Designing a small helical binder for a VapC family toxin

How can a small protein grip a surface where greasy side chains lie beside charged ones? It must cover the nonpolar patches without stranding polar groups away from water. That is the problem at this largely helical site on a type II toxin-antitoxin system VapC family toxin from a Chloroflexota bacterium. All structures and binding outcomes here come from computation, and none has been measured.

Target sequence: MPIYYLDTSALLKYYIQEPGTDFMVELLESNAARDQFLTSTFALLELSSAIFRRFHVQTARDIQLRFDEDTGVRFNFWPLDMVVLSYAVASVRDFRLRTGDMVHLSSALTIVAINNNIGDSFMVSSDKELLNAAASTDLIALDPQAPDSLDLINQLRSSGQ

Starting binder: LSAAERRQARIAKKVLERAHEGLLKILGIDPKKYLPTKKGYLEFYEYLKKVLPKHSANTYLQLIKVAFIGD

Predicted complex (target, then binder):
């Protein structure tokens, strides 16, 4: 079964209408039983920070509520633990990523390393630096904003079936 | 070992090696005390159980198990 690791930029697109939302809706809703959708508990902080910075408080509360309802139902969260953080500290010199991106890459790689999964593992993000770093690893980079992103997800699901 | 298991073991070895280095640095431990070998990782795990939250120590153990699958 495929693993899709979602950074905060990808998560936001599901809850806020913007470029890449159609991809995230297709990804999260069209194949409910077959895929694993993972992120870091760090995304809880990042997502809340982003929506309360961008929106009037009542709108931000409504978005936060919709995300909270999906927690534990739609997404699996990997704790930002000392192993992930220690990997990030020791590895940041190799990837030269901003802190949040390094946390997400480190989380994704730790999950892939210990998850007994025979499918492909994807980094889903609209952050070019994070996607480039992920592409240099065993992760497959997916950009919700790429021109052919919807065609790509349909191809991935057809070949898996 | 299947091709998939060998690939996952390679990934786990890379992650374990860097996590090990980072933990020694963060905890202020001389790298010579726990060498980057299966024995050294297991000895360090016994220490980490005492000083880290349970889920962090368990993550470290799982990395060892996958990295050295077939041993």
């Amino acid at each position: 079964m495929p693993i899709y690791y979602l950074d905060t930029s990808a998560l936001l697109k599901y809850y806020i209408q913007e470029p890449g939302t159609d991809f995230m809706v297709e990804l999260l809703e069209s194949n409910a039983a077959r895929d694993q959708f993972l992120t870091s508990t760090f995304a809880l902080l990042e997502l809340s920070s982003a929506i309360f910075r961008r929106f009037h408080v009542q709108t931000a509360r409504d978005i936060q509520l919709r995300f909270d309802e999906d927690t534990g139902v739609r997404f699996n969260f990997w704790p930002l633990d000392m192993v992930v953080l220690s990997y990030a500290v020791a590895s940041v010199r190799d990837f030269r990523l901003r802190t949040g991106d390094m946390v997400h890459l480190s989380s994704a790689l730790t999950i892939v390393a210990i998850n007994n999964n025979i499918g492909d593992s994807f980094m889903v993000s609209s952050d070019k630096e994070l996607l480039n770093a992920a592409a240099s690893t065993d992760l497959i980079a997916l950009d919700p904003q790429a021109p052919d992103s919807l065609d790509l997800i349909n191809q991935l699901r057809s070949s898996g079936q | 070992l299947s091709a998939a298991e060998r690939r996952q073991a390679r990934i786990a070895k890379k992650v374990l090696e860097r996590a090990h280095e980072g933990l020694l640095k963060i905890l202020g431990i001389d790298p010579k005390k726990y060498l980057p070998t299966k024995k050294g990782y297991l000895e360090f795990y016994e220490y980490l159980k005492k000083v880290l939250p349970k889920h962090s120590a368990n993550t470290y153990l799982q990395l060892i198990k996958v990295a050295f699958i077939g041993d």

The binder has 71 residues and faces the site with its first and third helices. Every target residue discussed is numbered above 71, so lower numbers always belong to the binder. Each candidate is compared with the parent sequence, meaning the best design so far.

Candidate 1. When Lys14Met/Tyr60His is introduced into the starting binder, predicted binding declines sharply. Lys14 only grazes target Tyr87, whereas methionine packs against Leu109; position 60 stays at the fringe of Val83. Elsewhere, Val15 leaves Ala113, and hydrogen bonds from Arg18 to the Ala90 backbone and from Thr59 to Asp81 disappear. The new nonpolar contact may come at the price of unsettling both helices.

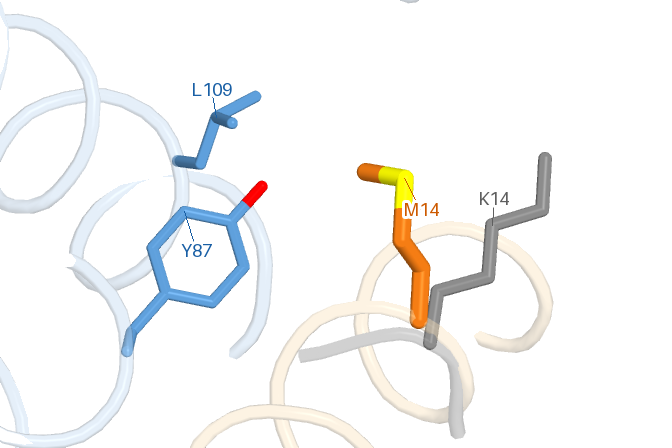
Lys14Met near Tyr87 and Leu109, with the old side chain in gray, the new one in orange and target residues in blue. These views use one predicted model apiece and draw its polar contacts as dashes; the discussion ignores those that don't recur across predictions.

Candidate 2. Gln8Tyr/Ile26Gln is likely a major setback. The Gln8 amide hydrogen-bonds to the target backbone at Val112, Ala113 and Asn115, while tyrosine instead rests against Asn116 and Asn117. Ile26 packs on Met82 and Ser86, but glutamine offers only a hydrogen bond to Ser86. Glu21 also slips off Ala90. Uncovering the greasy Met82 is one plausible cost, though the mutations cannot be judged separately.

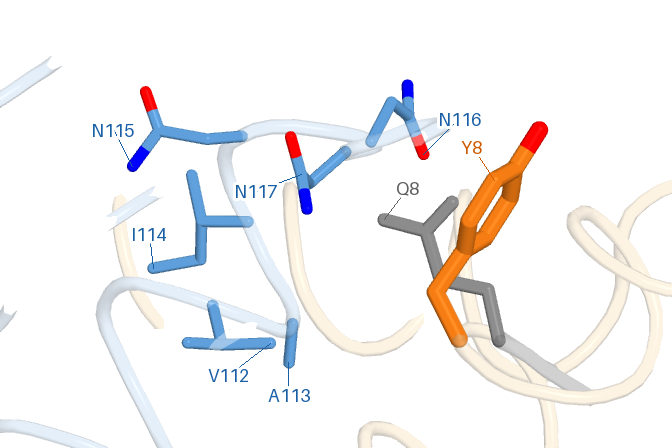
Gln8Tyr beside the target stretch from Val112 to Asn117.

Candidate 3. In this binder, Ile11Asp/Ser56His greatly reduces predicted binding. Ile11 lies against target Val112, Ala113 and Asp138. Aspartate abandons that packing and brings a negative charge close to Asp138. His56 keeps the serine's hydrogen bond to the Met82 backbone and adds packing on Asp81 and Met82, so position 11 is the stronger suspect.

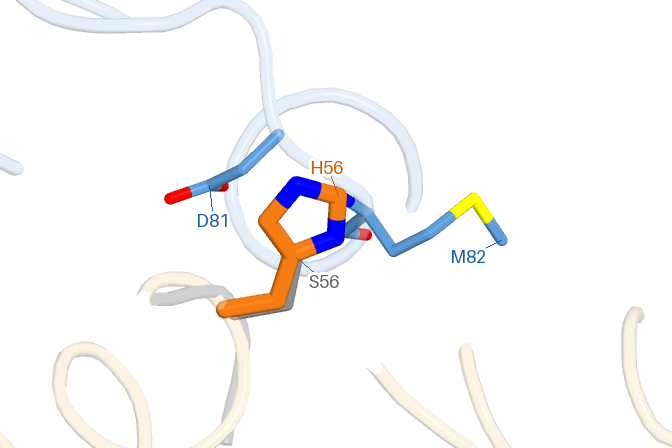
Ser56His with target Asp81 and Met82.

Candidate 4. With Glu21Gln/Gln62Pro in the parent sequence, computed binding falls steeply. No reliable bound arrangement emerges, so we can reason only from the old contacts. Glu21 packs on target Ala90 and forms a salt bridge with Arg93, which neutral glutamine cannot do. Gln62 packs on Ile114 from within the third helix, where proline, lacking a backbone NH, could disrupt the fold.

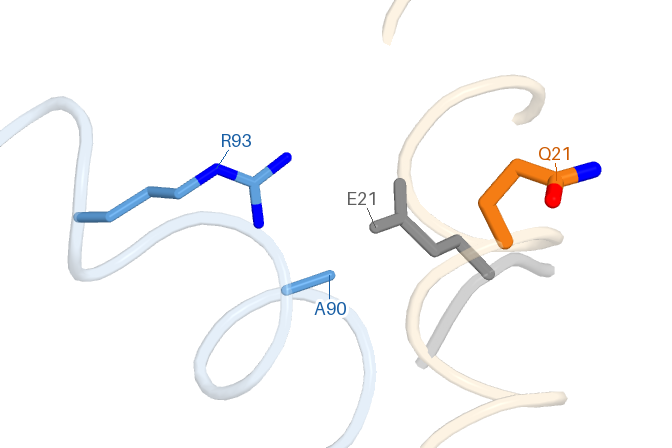
Glu21Gln overlaid on the parent's pose, near target Ala90 and Arg93.

Candidate 5. Ile11Met/Ala19Trp is expected to be a large step backward. The binder's placement becomes uncertain. Methionine preserves the nonpolar character of Ile11 but is more flexible and may fit Val112 and Ala113 less snugly. Ala19 sits just within reach of target Val83, Ser86 and Tyr87, in a gap that may be far too small for tryptophan.

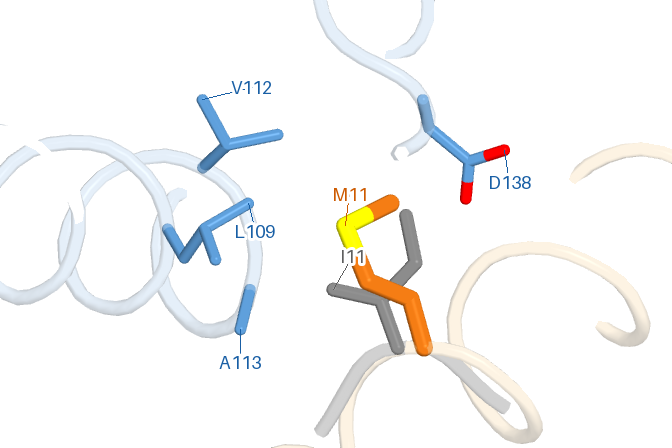
Ile11Met among target Leu109, Val112, Ala113 and Asp138.

Candidate 6. Ala19Ser/Leu23Lys markedly weakens modelled binding. Again the complex cannot be placed with confidence. Serine puts a hydroxyl in the gap by target Val83, Ser86 and Tyr87, and lysine replaces a leucine that packs on Ser86. Both make this face of the first helix more polar, and burying either group could cost more in lost hydration than it returns.

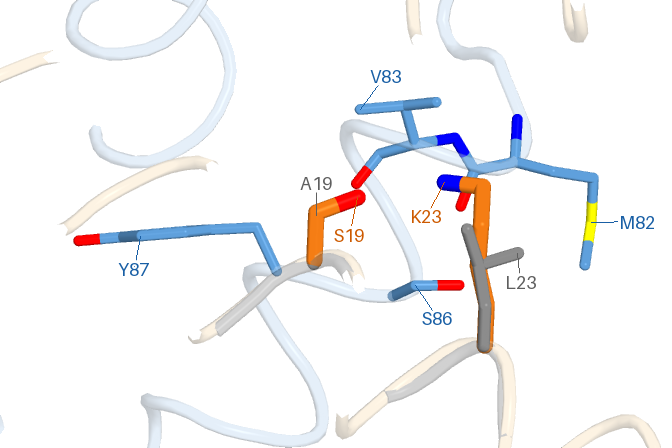
Leu23Lys and Ala19Ser superposed on the parent's pose, with target Met82, Val83, Ser86 and Tyr87.

Candidate 7. When Lys14Met/Arg18Ala enters the parent sequence, predicted binding drops a long way. Arg18, although near the like-charged Arg93, packs on target Tyr87 and Ala90, hydrogen-bonds to the Ala90 backbone and pairs with Asp94. Alanine retains only the Tyr87 contact. Met14 again reaches Leu109, and Arg7 gains a hydrogen bond to the Gly119 backbone, but Val15, Ser56 and Thr59 each lose an interaction. Removing the versatile arginine probably hurts, though Lys14Met appeared in candidate 1 too and may share the blame.

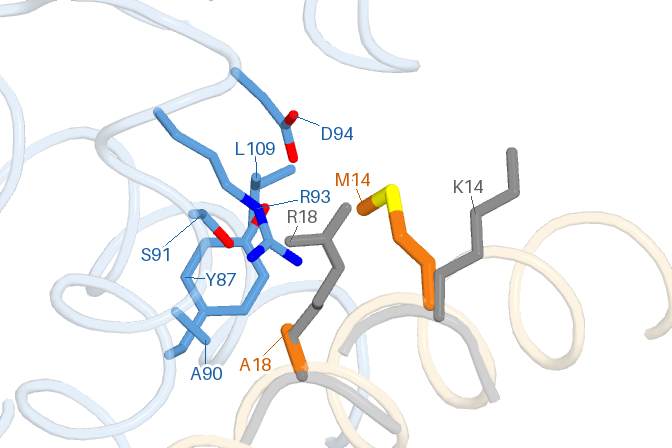
Arg18Ala and Lys14Met with target Tyr87, Ala90, Ser91, Arg93, Asp94 and Leu109.

Candidate 8. Ser56Leu/Leu63Val is likely a severe setback. The binder settles into a different pose. Leu56 packs on target Val83 in place of the serine's hydrogen bond to the Met82 backbone, and position 63 moves from Ile114 to Pro79. Losing a directional bond and shortening a nonpolar anchor may together let the third helix wander.

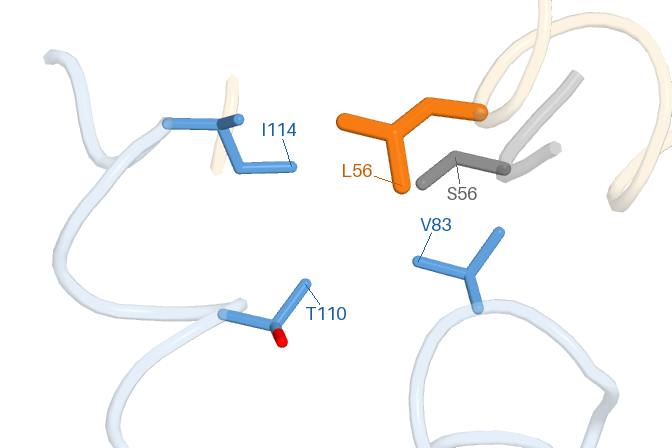
Ser56Leu with the old binder laid onto the new pose, near target Val83, Thr110 and Ile114.

Candidate 9. In this binder, Leu23Phe/Pro53Asp boosts predicted binding. Leucine packs only on target Ser86, whereas the broader phenyl ring covers Met82, Val83 and Ser86. In the loop before the third helix, Pro53 has no steady contact and aspartate just brushes Met82. Ser56 also gains packing on Met82. Fuller burial of this nonpolar patch is the likeliest explanation, although the loop change may contribute. Both mutations join the parent sequence.

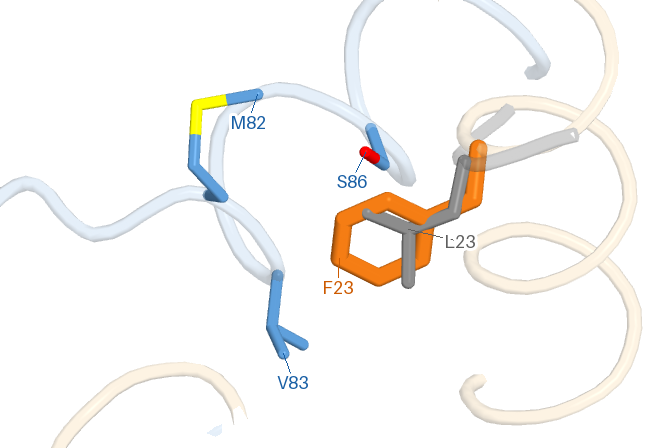
Leu23Phe against target Met82, Val83 and Ser86.

Candidate 10. When Arg7Asn/Phe23Trp is added to this new parent, computed binding declines heavily. Asn7 gives up the arginine's faint touch on target Asp138. Tryptophan covers the same three residues as phenylalanine, and the Ala19 backbone gains a hydrogen bond to Ser86, but Ser56 stops packing on Met82 and Gln62 leaves Ile114. The larger ring may prop the third helix away from the target.

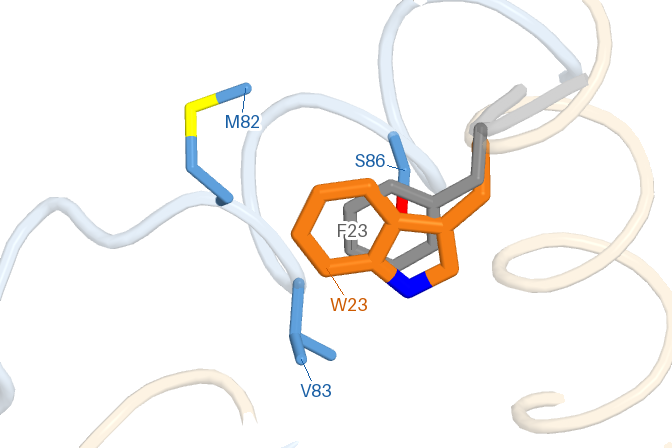
Phe23Trp with target Met82, Val83 and Ser86.

Candidate 11. Gln8Phe/Lys25Trp is probably a wash for predicted binding. Phe8 trades hydrogen bonds to the target backbone for packing on Asn116, Asn117 and Ile118. Trp25 removes a positive charge near Arg93 and packs on Val89, while Glu21 loses its salt bridge to Arg93. Gains and losses may cancel, which suggests that neither those hydrogen bonds nor that bridge is indispensable. The parent sequence is retained.

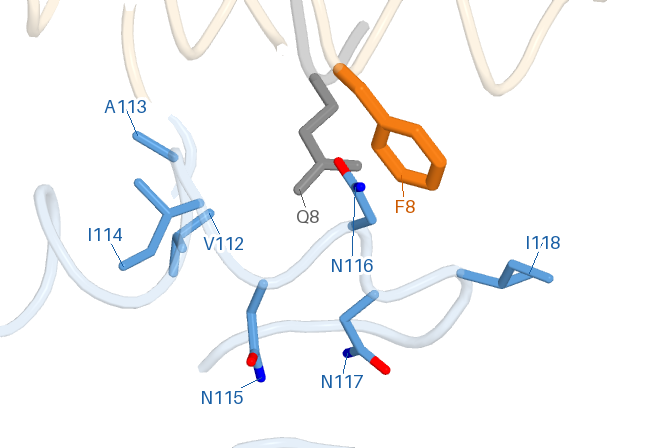
Gln8Phe alongside target residues Val112 through Ile118.

Candidate 12. Ala19Arg/Tyr60Glu strongly reduces expected binding. The prediction yields no dependable pose. Ala19 and Tyr60 make only marginal contacts, but both border target Val83, and the mutations put charges beside that nonpolar side chain. Arginine may also be too long for the gap. A residue with little contact is not necessarily free to change.

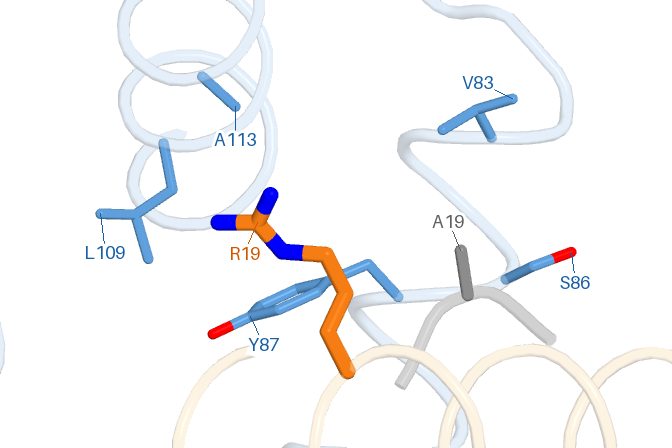
Ala19Arg overlaid on the parent's pose, among target Val83, Ser86, Tyr87, Leu109 and Ala113.

Candidate 13. Once His55Ile/Ser56Lys is introduced, modelled binding deteriorates badly. This complex too has no trustworthy arrangement. In the parent, His55 packs on target Trp78, Pro79 and Asp81 and hydrogen-bonds to Asp81, while Ser56 packs on Met82 and bonds to its backbone. Isoleucine has no polar group to offer Asp81, and lysine may be too long for the serine's place.

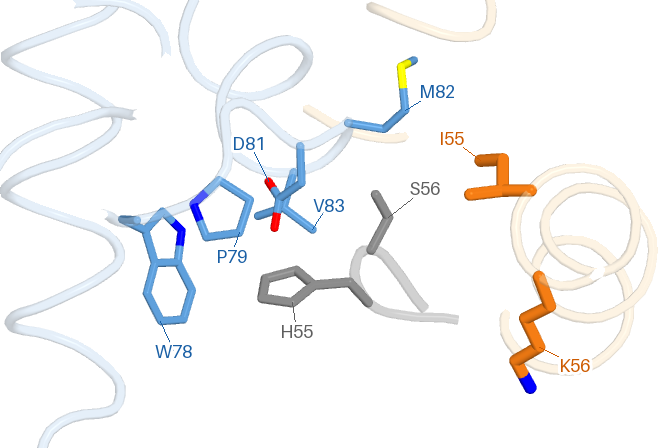
His55Ile and Ser56Lys superposed on the parent's pose, with target Trp78, Pro79, Asp81, Met82 and Val83.

Candidate 14. Lys25Ser/Asp53Arg is likely a setback, though a milder one than the earlier losses. Serine removes the like-charge pairing with target Arg93 but, unlike Trp25, makes no lasting contact. Arg53 loses the aspartate's light touch on Met82, and Ser56 no longer packs there. These small changes do not fully explain the result; perhaps Asp53 helps position the start of the third helix.

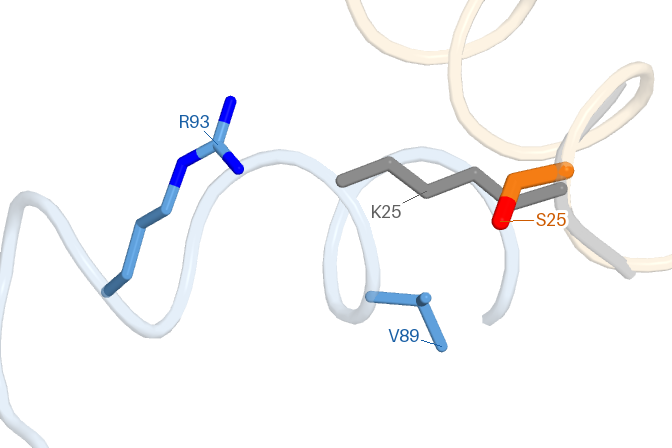
Lys25Ser near target Val89 and Arg93.

Candidate 15. In this binder, Val15Met/Ala19Gly cuts predicted binding substantially. Met15 keeps the valine's contacts with target Tyr87 and Leu109 but exchanges Ala113 for Thr110. The Gly19 backbone hydrogen-bonds to Ser86 and Arg7 packs on Asp138, yet Ile11 loses Val112 and Lys14 loses a salt bridge to Asp138 that the current parent makes. The longer side chain may shift the first helix, and glycine may loosen it.

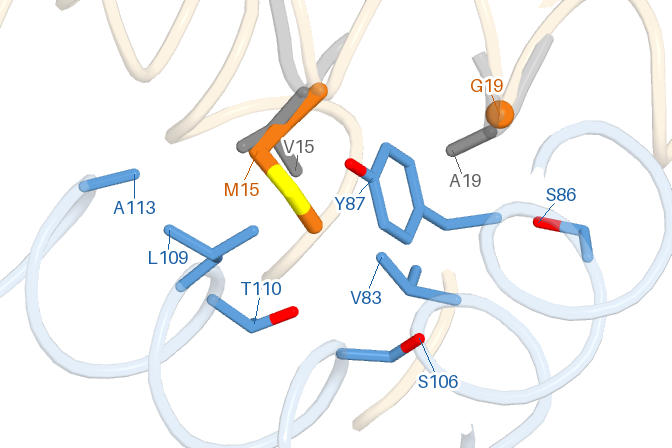
Val15Met and Ala19Gly with target residues including Ser86, Tyr87, Leu109, Thr110 and Ala113.

Candidate 16. When Thr59Val/Gln62Lys is introduced into the parent sequence, predicted binding improves. Valine has nearly the shape of threonine and keeps its packing on target Trp78 and Val83, while giving up a hydrogen bond to Asp81. Lys62 packs on Ile114, as glutamine does. No new contact explains the gain. A methyl may suit these nonpolar neighbours better than a hydroxyl, or lysine's hydrocarbon stem may suit Ile114. Both mutations are kept.

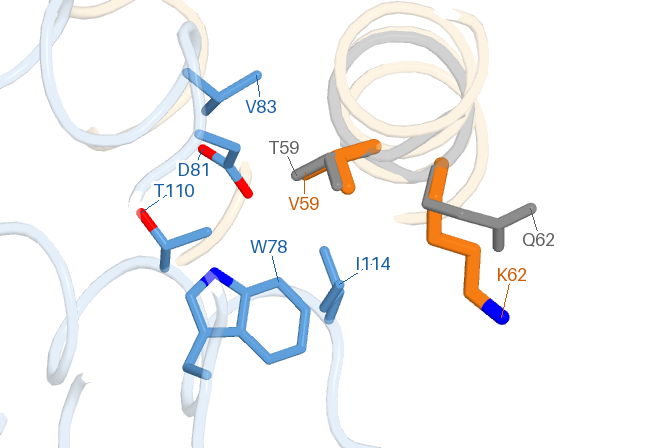
Thr59Val and Gln62Lys with target Trp78, Asp81, Val83, Thr110 and Ile114.

Candidate 16 is the best design overall. It carries Leu23Phe/Pro53Asp/Thr59Val/Gln62Lys, has a confidently modelled interface, and is predicted to bind far better than the starting binder.

Final binder: LSAAERRQARIAKKVLERAHEGFLKILGIDPKKYLPTKKGYLEFYEYLKKVLDKHSANVYLKLIKVAFIGD

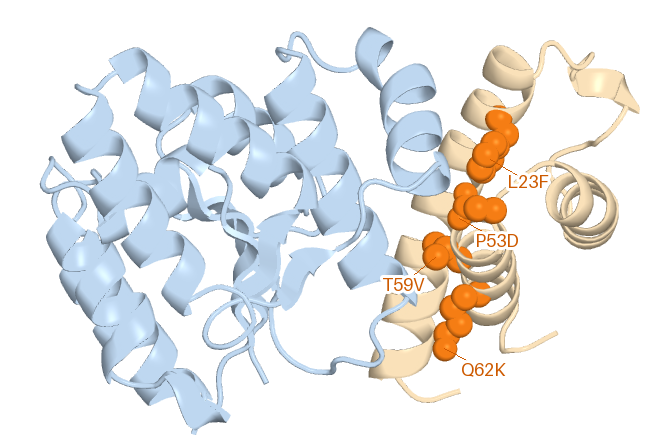
The whole final complex, with the target in pale blue, the binder in pale orange and side chains that differ from the start as orange spheres.

What does this target want? Because mutations came in pairs, preferences at single positions remain inferences. The predictions favor well-fitted nonpolar cover: binder Phe23 and Ile26 over target Met82 and Ser86, Val59 on Trp78 and Val83, and Ile11 and Val15 along Leu109, Val112 and Ala113. Leu63 and the long side chain of Lys62 cover Ile114. Position 19 appears best left as alanine, since every candidate that changes it fares much worse.

Around this core, the predictions favor polar groups with specific partners. Binder Arg18 pairs with target Asp94, Lys14 with Asp138 and His55 with Asp81, while the small Ser56 bonds to the Met82 backbone. Gln8 on the target backbone and Glu21 opposite Arg93 also fit, though their interactions seem exchangeable for packing.

The changes to avoid, on these predictions, are an acid at position 11 facing Asp138, charged or polar replacements at 19, 23 and 26, proline within the third helix, and extra bulk at 15, 19 or 56. Even at position 23, the favored size seems to stop at phenylalanine.